# Covering the beta sheet of a DUF503 protein

An arginine ends the chain of our target, a DUF503 domain-containing protein from Pseudomonadota. It borders a sheet rich in alanine and valine, where a 77-residue helical minibinder sits.

Target: MPFSRIDNLPEGTLDADVWVAVVSLHLPEAQSLKGRRALVHPIVERAAKAGFAAADLSKGDRWQRAELAFAAVGRPGSGLKDRLSLFVDDLSRDPRLALLDVALEER

Starting binder: SISPEELIEFLKLMLEEVKKGNLPSEEEGYRLFREILKPEDEEEEKMAGRVFSMLYKNLKELYEEMEEEEGEEEEEQ

Modelled complex:
Amino acid sequence: MPFSRIDNLPEGTLDADVWVAVVSLHLPEAQSLKGRRALVHPIVERAAKAGFAAADLSKGDRWQRAELAFAAVGRPGSGLKDRLSLFVDDLSRDPRLALLDVALEER
Amino acid sequence: SISPEELIEFLKLMLEEVKKGNLPSEEEGYRLFREILKPEDEEEEKMAGRVFSMLYKNLKELYEEMEEEEGEEEEEQ
Repeated sequence: MPFSRIDNLPEGTLDADVWVAVVSLHLPEAQSLKGRRALVHPIVERAAKAGFAAADLSKGDRWQRAELAFAAVGRPGSGLKDRLSLFVDDLSRDPRLALLDVALEER
Repeated sequence: SISPEELIEFLKLMLEEVKKGNLPSEEEGYRLFREILKPEDEEEEKMAGRVFSMLYKNLKELYEEMEEEEGEEEEEQ
């Protein structure tokens, strides 16, 4: 019974949203690459607790800049976009972080 | 190097399998993830592992929700 139901999956009923937010941050209090990592690590952990994958895309020696990607999948209508948007907006509540740019994309 | 486009590509390929009623194993999924990302040093390897773990958890939860909904599907109309 279970296998026949798998074989009968309705076409197009598995719609899943893929959302990715690419976020650029200014870190005015960071004084080293180690300091940048100390600011980014809690963000990555908060993302995981909220159900988002977080990738640190930051490159080079610009320790007062960080670039992060947050990604998730979910069903349409599950509120995934809104939850991701709220998570990103909440980052600006930390005075050690300044949002420079947010690109939020459905894929 | 890791980019947003690589994350999206991975997720779409995994979702194609989920639409077929299959969730690739964690090992198979991670192998695909690494083939796409091609991590180049230990730092990228560690980040790839963390990112994959969360993405795979997302996919597994979605797959399990689908199985629950499919168990209530009527046979005909």

Every structure and binding outcome here is computed, with no measured affinity behind it. Each design is compared with the parent, the best sequence so far.

## The sheet face

The first design combines P4R, I8R and L15F. In the parent, P4 touches target V22 and L57, I8 touches V20 and R107, and L15 touches A16. The variant is predicted to underperform the parent badly, and no reliable bound structure emerges. Charged arginines plausibly suit this greasy surface poorly, though the phenylalanine may share the blame.

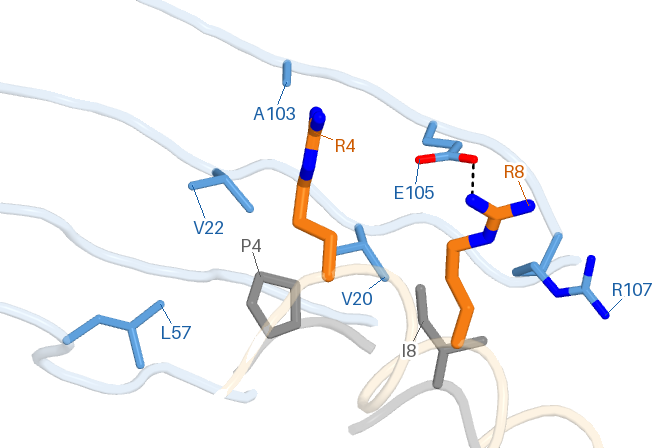
Binder I8R and P4R near target V20, V22, L57 and R107, with old side chains gray, new ones orange and target residues blue. Each close-up shows one of several predicted models, with close polar atoms joined by dashes; some don't hold up in repeat predictions, and the text doesn't count them.

Next come L15I and L55A, replacing leucines that rest on target A16 and on A53 and A71, respectively. Modelled binding is far worse, again without a trustworthy placement. Alanine may leave a gap over the target's short side chains, and isoleucine branches closer to the backbone.

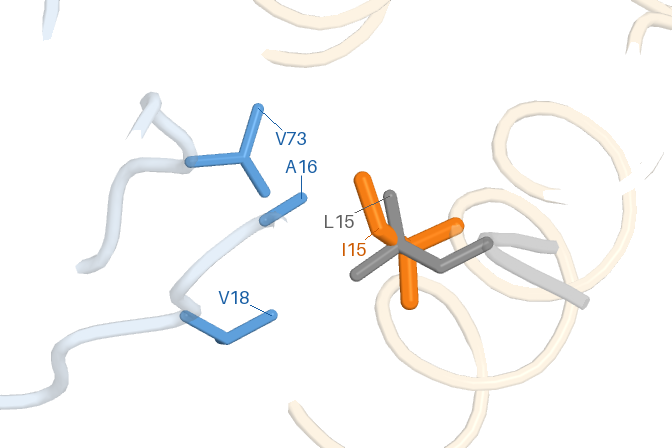
Binder L15I beside target A16, V18 and V73.

L55Q revisits the leucine over target A53 and A71, joined by E70D and E75L. Binder E70 grazes target L9 and P10, while E75 has no lasting partner. The prediction is a large loss in affinity, with the binding mode unresolved. Burying a polar amide against alanines is one likely cost.

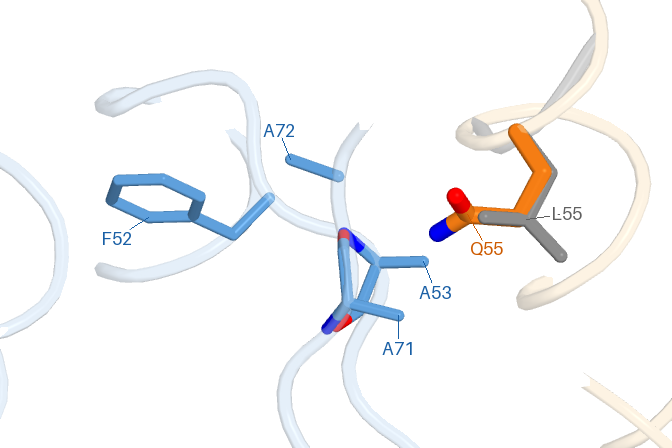
Binder L55Q, overlaid on the parent's pose, near target A53 and A71.

I2M and L55T replace the isoleucine on target L57 and that same leucine. In the model, the pair seems to hurt binding severely. The binder shifts: M2 moves to target A55, T55 keeps only A53, and binder M47 and V51 lose their footing. Threonine is probably too short and polar to stand in for leucine.

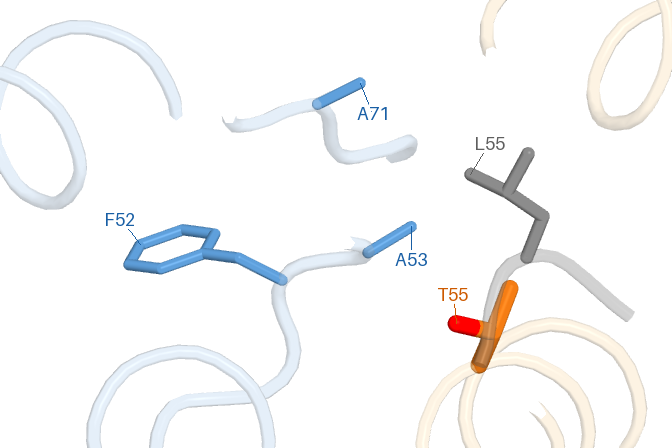
Binder L55T near target F52, A53 and A71.

## Along the third helix

M47Q and M66W replace methionines lying on target A55 and D56, and on L9 and L14, respectively. This binder is predicted to outperform the parent and takes its place. Q47 keeps the packing and adds a hydrogen bond to the target's D56 backbone, while W66 covers the same leucines. Either the amide or the broad ring could explain the gain.

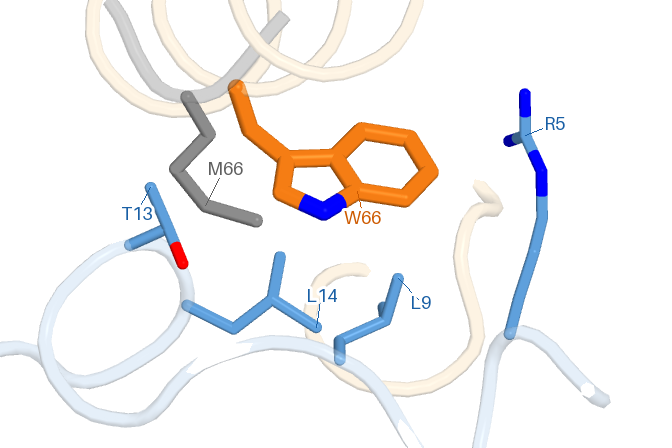
Binder M66W beside target L9, T13 and L14.

L62F changes a leucine touching target R75, and E70R changes a residue with no steady contact. Computed binding is far worse than the parent's. F62 spreads across target L14, A16 and V73 through R75, but binder L11 leaves V73 and Q47 loses its packing. The ring may wedge the surfaces apart.

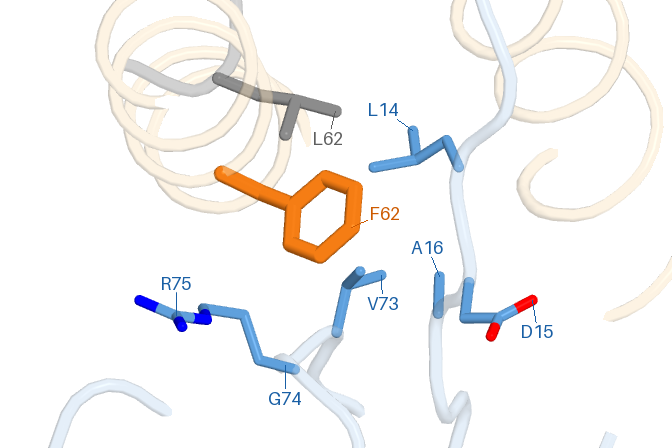
Binder L62F among target L14, A16, V73, G74 and R75.

G49A alters a glycine that makes no regular contact, while M54V shortens a side chain lying on target A48, G51, F52 and A53. The model gives a gain in affinity, and both replacements carry forward. V54 keeps those partners, although binder I2 slips off target L57. Contacts do not explain the gain; alanine may steady the helix, or valine may have less flexibility to lose.

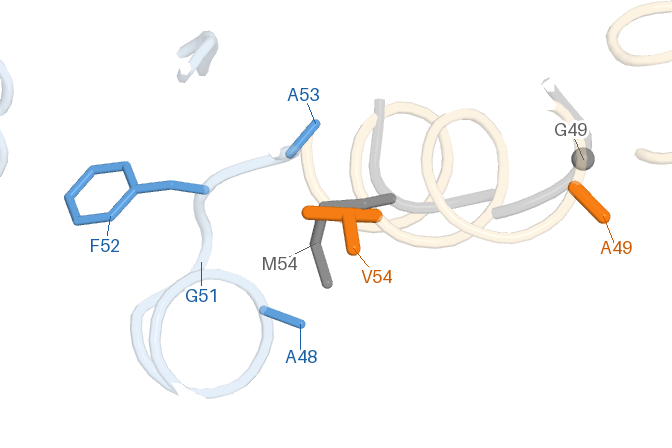
Binder M54V and G49A, shown with target A48, G51, F52 and A53.

## Between the target's loop and its terminal arginine

L15F returns with W66D. In the parent, L15 touches target A16 and V73, and W66 touches L14. The pair is predicted to hurt binding greatly, leaving no dependable complex. Crowding by phenylalanine and a charge beside the target leucine are both plausible causes.

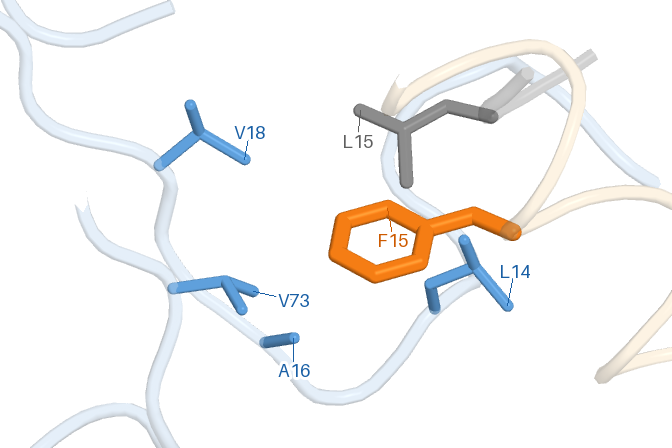
Binder L15F near target L14, A16, V18 and V73.

Another design combines L15F with I8V and E76D. Binder L15 lies on target A16 and V73, I8 spans V20 and R107, and E76 has no stable partner. The variant falls far below the parent in predicted binding. V8 loses target V20, F15 trades V73 for L14 and D15, and binder L11 also leaves V73. The ring seems to fit poorly, though it is never tested alone.

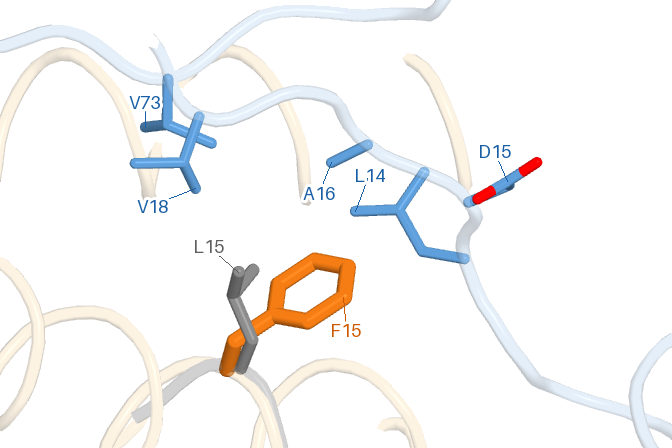
Binder L15F beside target L14, D15, A16 and V73.

N58Q lengthens an asparagine that hydrogen-bonds to the backbones of target G51 and V73, while W66H shrinks the ring on L14. Modelled binding is worse than the parent's. H66 still touches the leucine, but Q58 keeps only the bond to G51. Asparagine's shorter reach probably suits the bridge better.

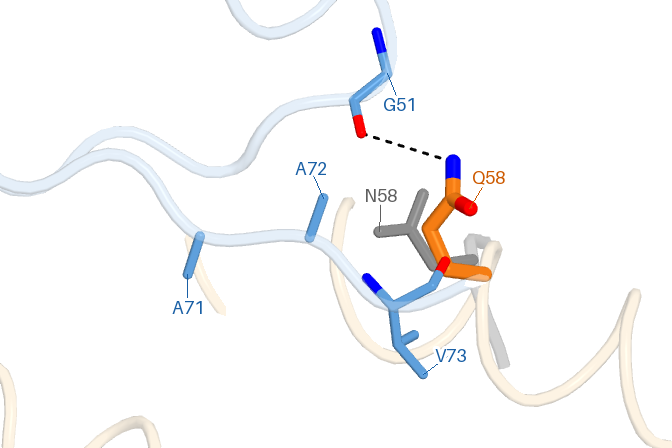
Binder N58Q near target G51, A72 and V73.

I8Y and R50M replace the isoleucine on target V20 and R107 and an arginine brushing V44. The computed result is a loss in affinity. M50 remains a glancing contact, and Y8 touches R107 but misses V20. Giving up that nonpolar packing may be the cost.

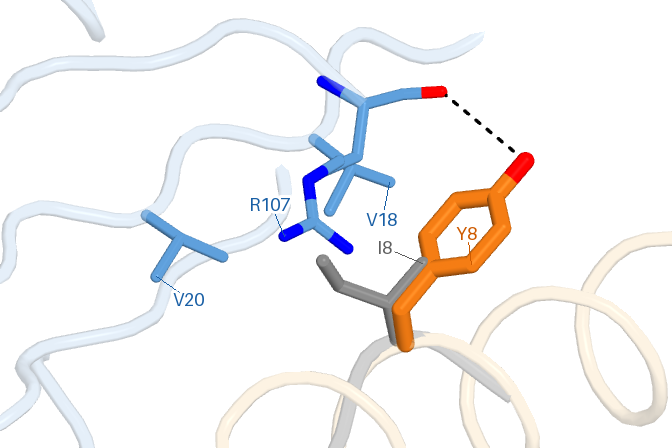
Binder I8Y near target V18, V20 and R107.

I8P, V51I and L62V change residues touching, in turn, target V20 and R107, A55, and G74 and R75. The trio is predicted to help binding and becomes the parent. P8 retains both partners, I51 adds target A54, and V62 adds L14 and V73. Binder I2, L7 and L11 also gain packing, on target L57, A71 and V18. The helices may sit more snugly, but no replacement can claim the credit alone.

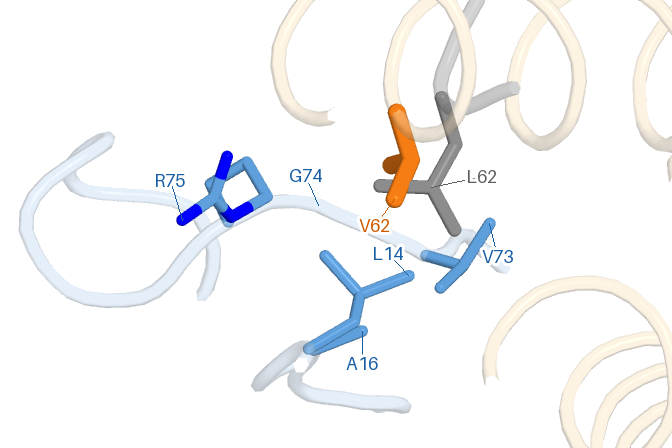
Binder L62V among target L14, V73, G74 and R75.

## Around the rim

K20L, W66Q and E70V come together; of the old residues, only W66 holds a steady contact, with target L14. The binder is expected to perform like the parent, which stays. Q66 still touches L14, the other two make no lasting contact, and binder E65 forms a salt bridge with target R75. Tryptophan appears dispensable here.

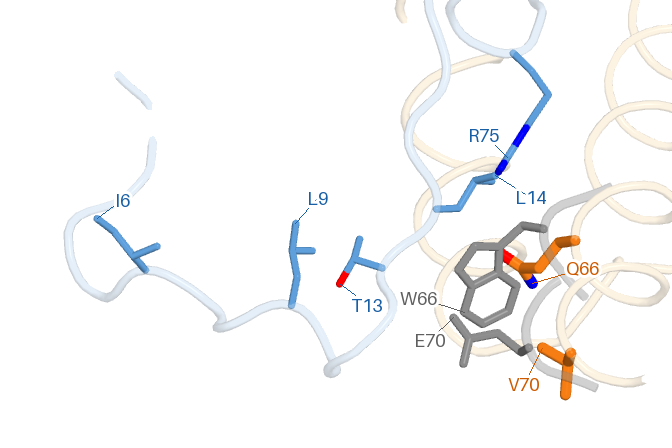
Binder W66Q and E70V near target L9, T13, L14 and R75.

K20Y replaces that unengaged lysine, and Q47R replaces the glutamine that packs against target A55 and bonds to D56. The model ranks this variant below the parent. Y20 reaches target T13, but R47 loses its partners and binder N58 drops its bond to target G51. The lost backbone bonds may outweigh the new packing.

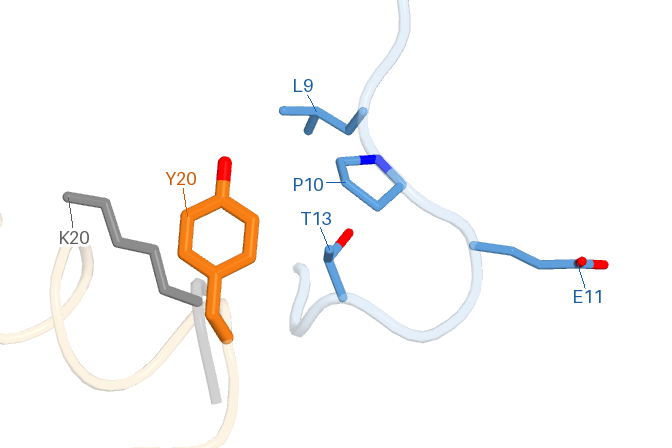
Binder K20Y beside target L9, P10, E11 and T13.

S1W changes a serine skimming target K59, and L59I changes the binder leucine on target V73. Predicted affinity drops sharply. W1 stays marginal and I59 keeps V73, yet binder I51, L55 and V62 lose target A54, A71 and R75, respectively. Isoleucine's branching may disturb how the helix sits.

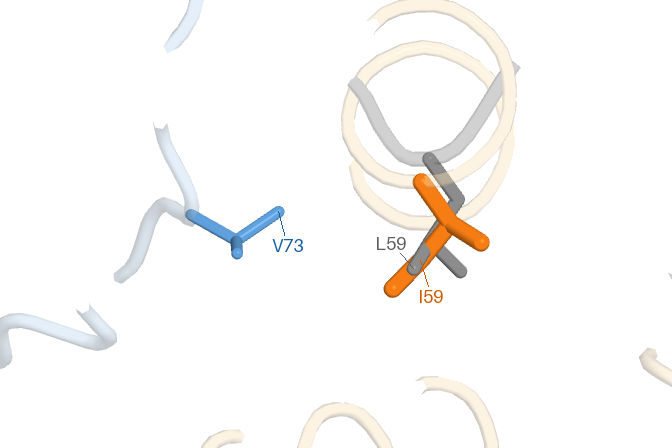
Binder L59I against target V73.

E5D and K12Y both concern target R107, which binder E5 grazes and K12 leans on. In the model, the pair seems neutral and is not kept. D5 forms a salt bridge with R107, while Y12 bonds to its backbone and touches target V18. Competition from water may limit what such polar contacts earn.

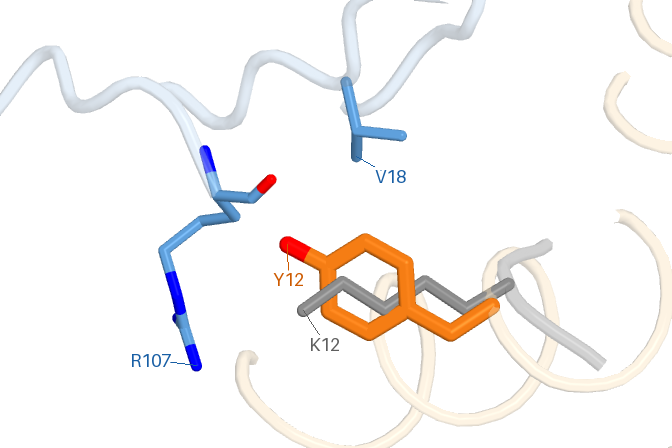
Binder K12Y beside target V18 and R107.

L7I and K19E alter residues resting on target A71 and L14, respectively. Predicted binding matches the parent's, so the parent remains. Both contacts survive amid minor gains and losses elsewhere. Position 19 probably touches the leucine through its carbon stem, which either charge can supply.

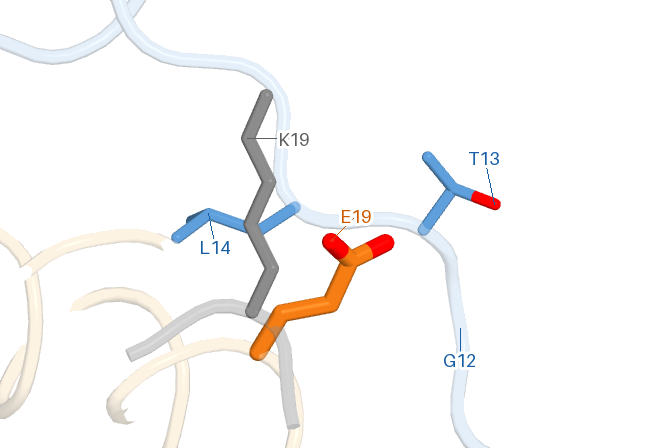
Binder K19E near target G12, T13 and L14.

## What this target wants

The best design carries I8P, M47Q, G49A, V51I, M54V, L62V and M66W, and is predicted to bind far better than the start.

Final binder: SISPEELPEFLKLMLEEVKKGNLPSEEEGYRLFREILKPEDEEEEKQAARIFSVLYKNLKEVYEEWEEEEGEEEEEQ

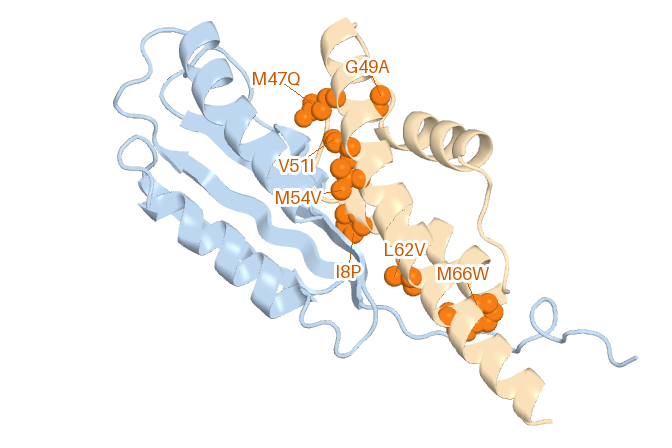
The final complex, with the target pale blue, the binder pale orange and changed side chains as orange spheres.

The predictions favor aliphatic side chains across the sheet. Keep binder L11, L15 and L59 around target V73, and L55 over A53 and A71. Compact residues suit position 8 on target V20, position 54 by A48 and position 62 by G74, while I51 covers A54 and A55.

They also favor amides that reach the target's backbone: binder N58 to G51 and V73, and Q47 to D56. Rim positions 5, 12, 19 and 66 accept some substitutes, and extra contacts with target R107 bring no predicted gain.

Avoid aromatic rings at binder positions 8, 15 and 62, small or polar residues at 55, and isoleucine at 15 or 59. Because every replacement arrives in combination, these preferences remain inferences.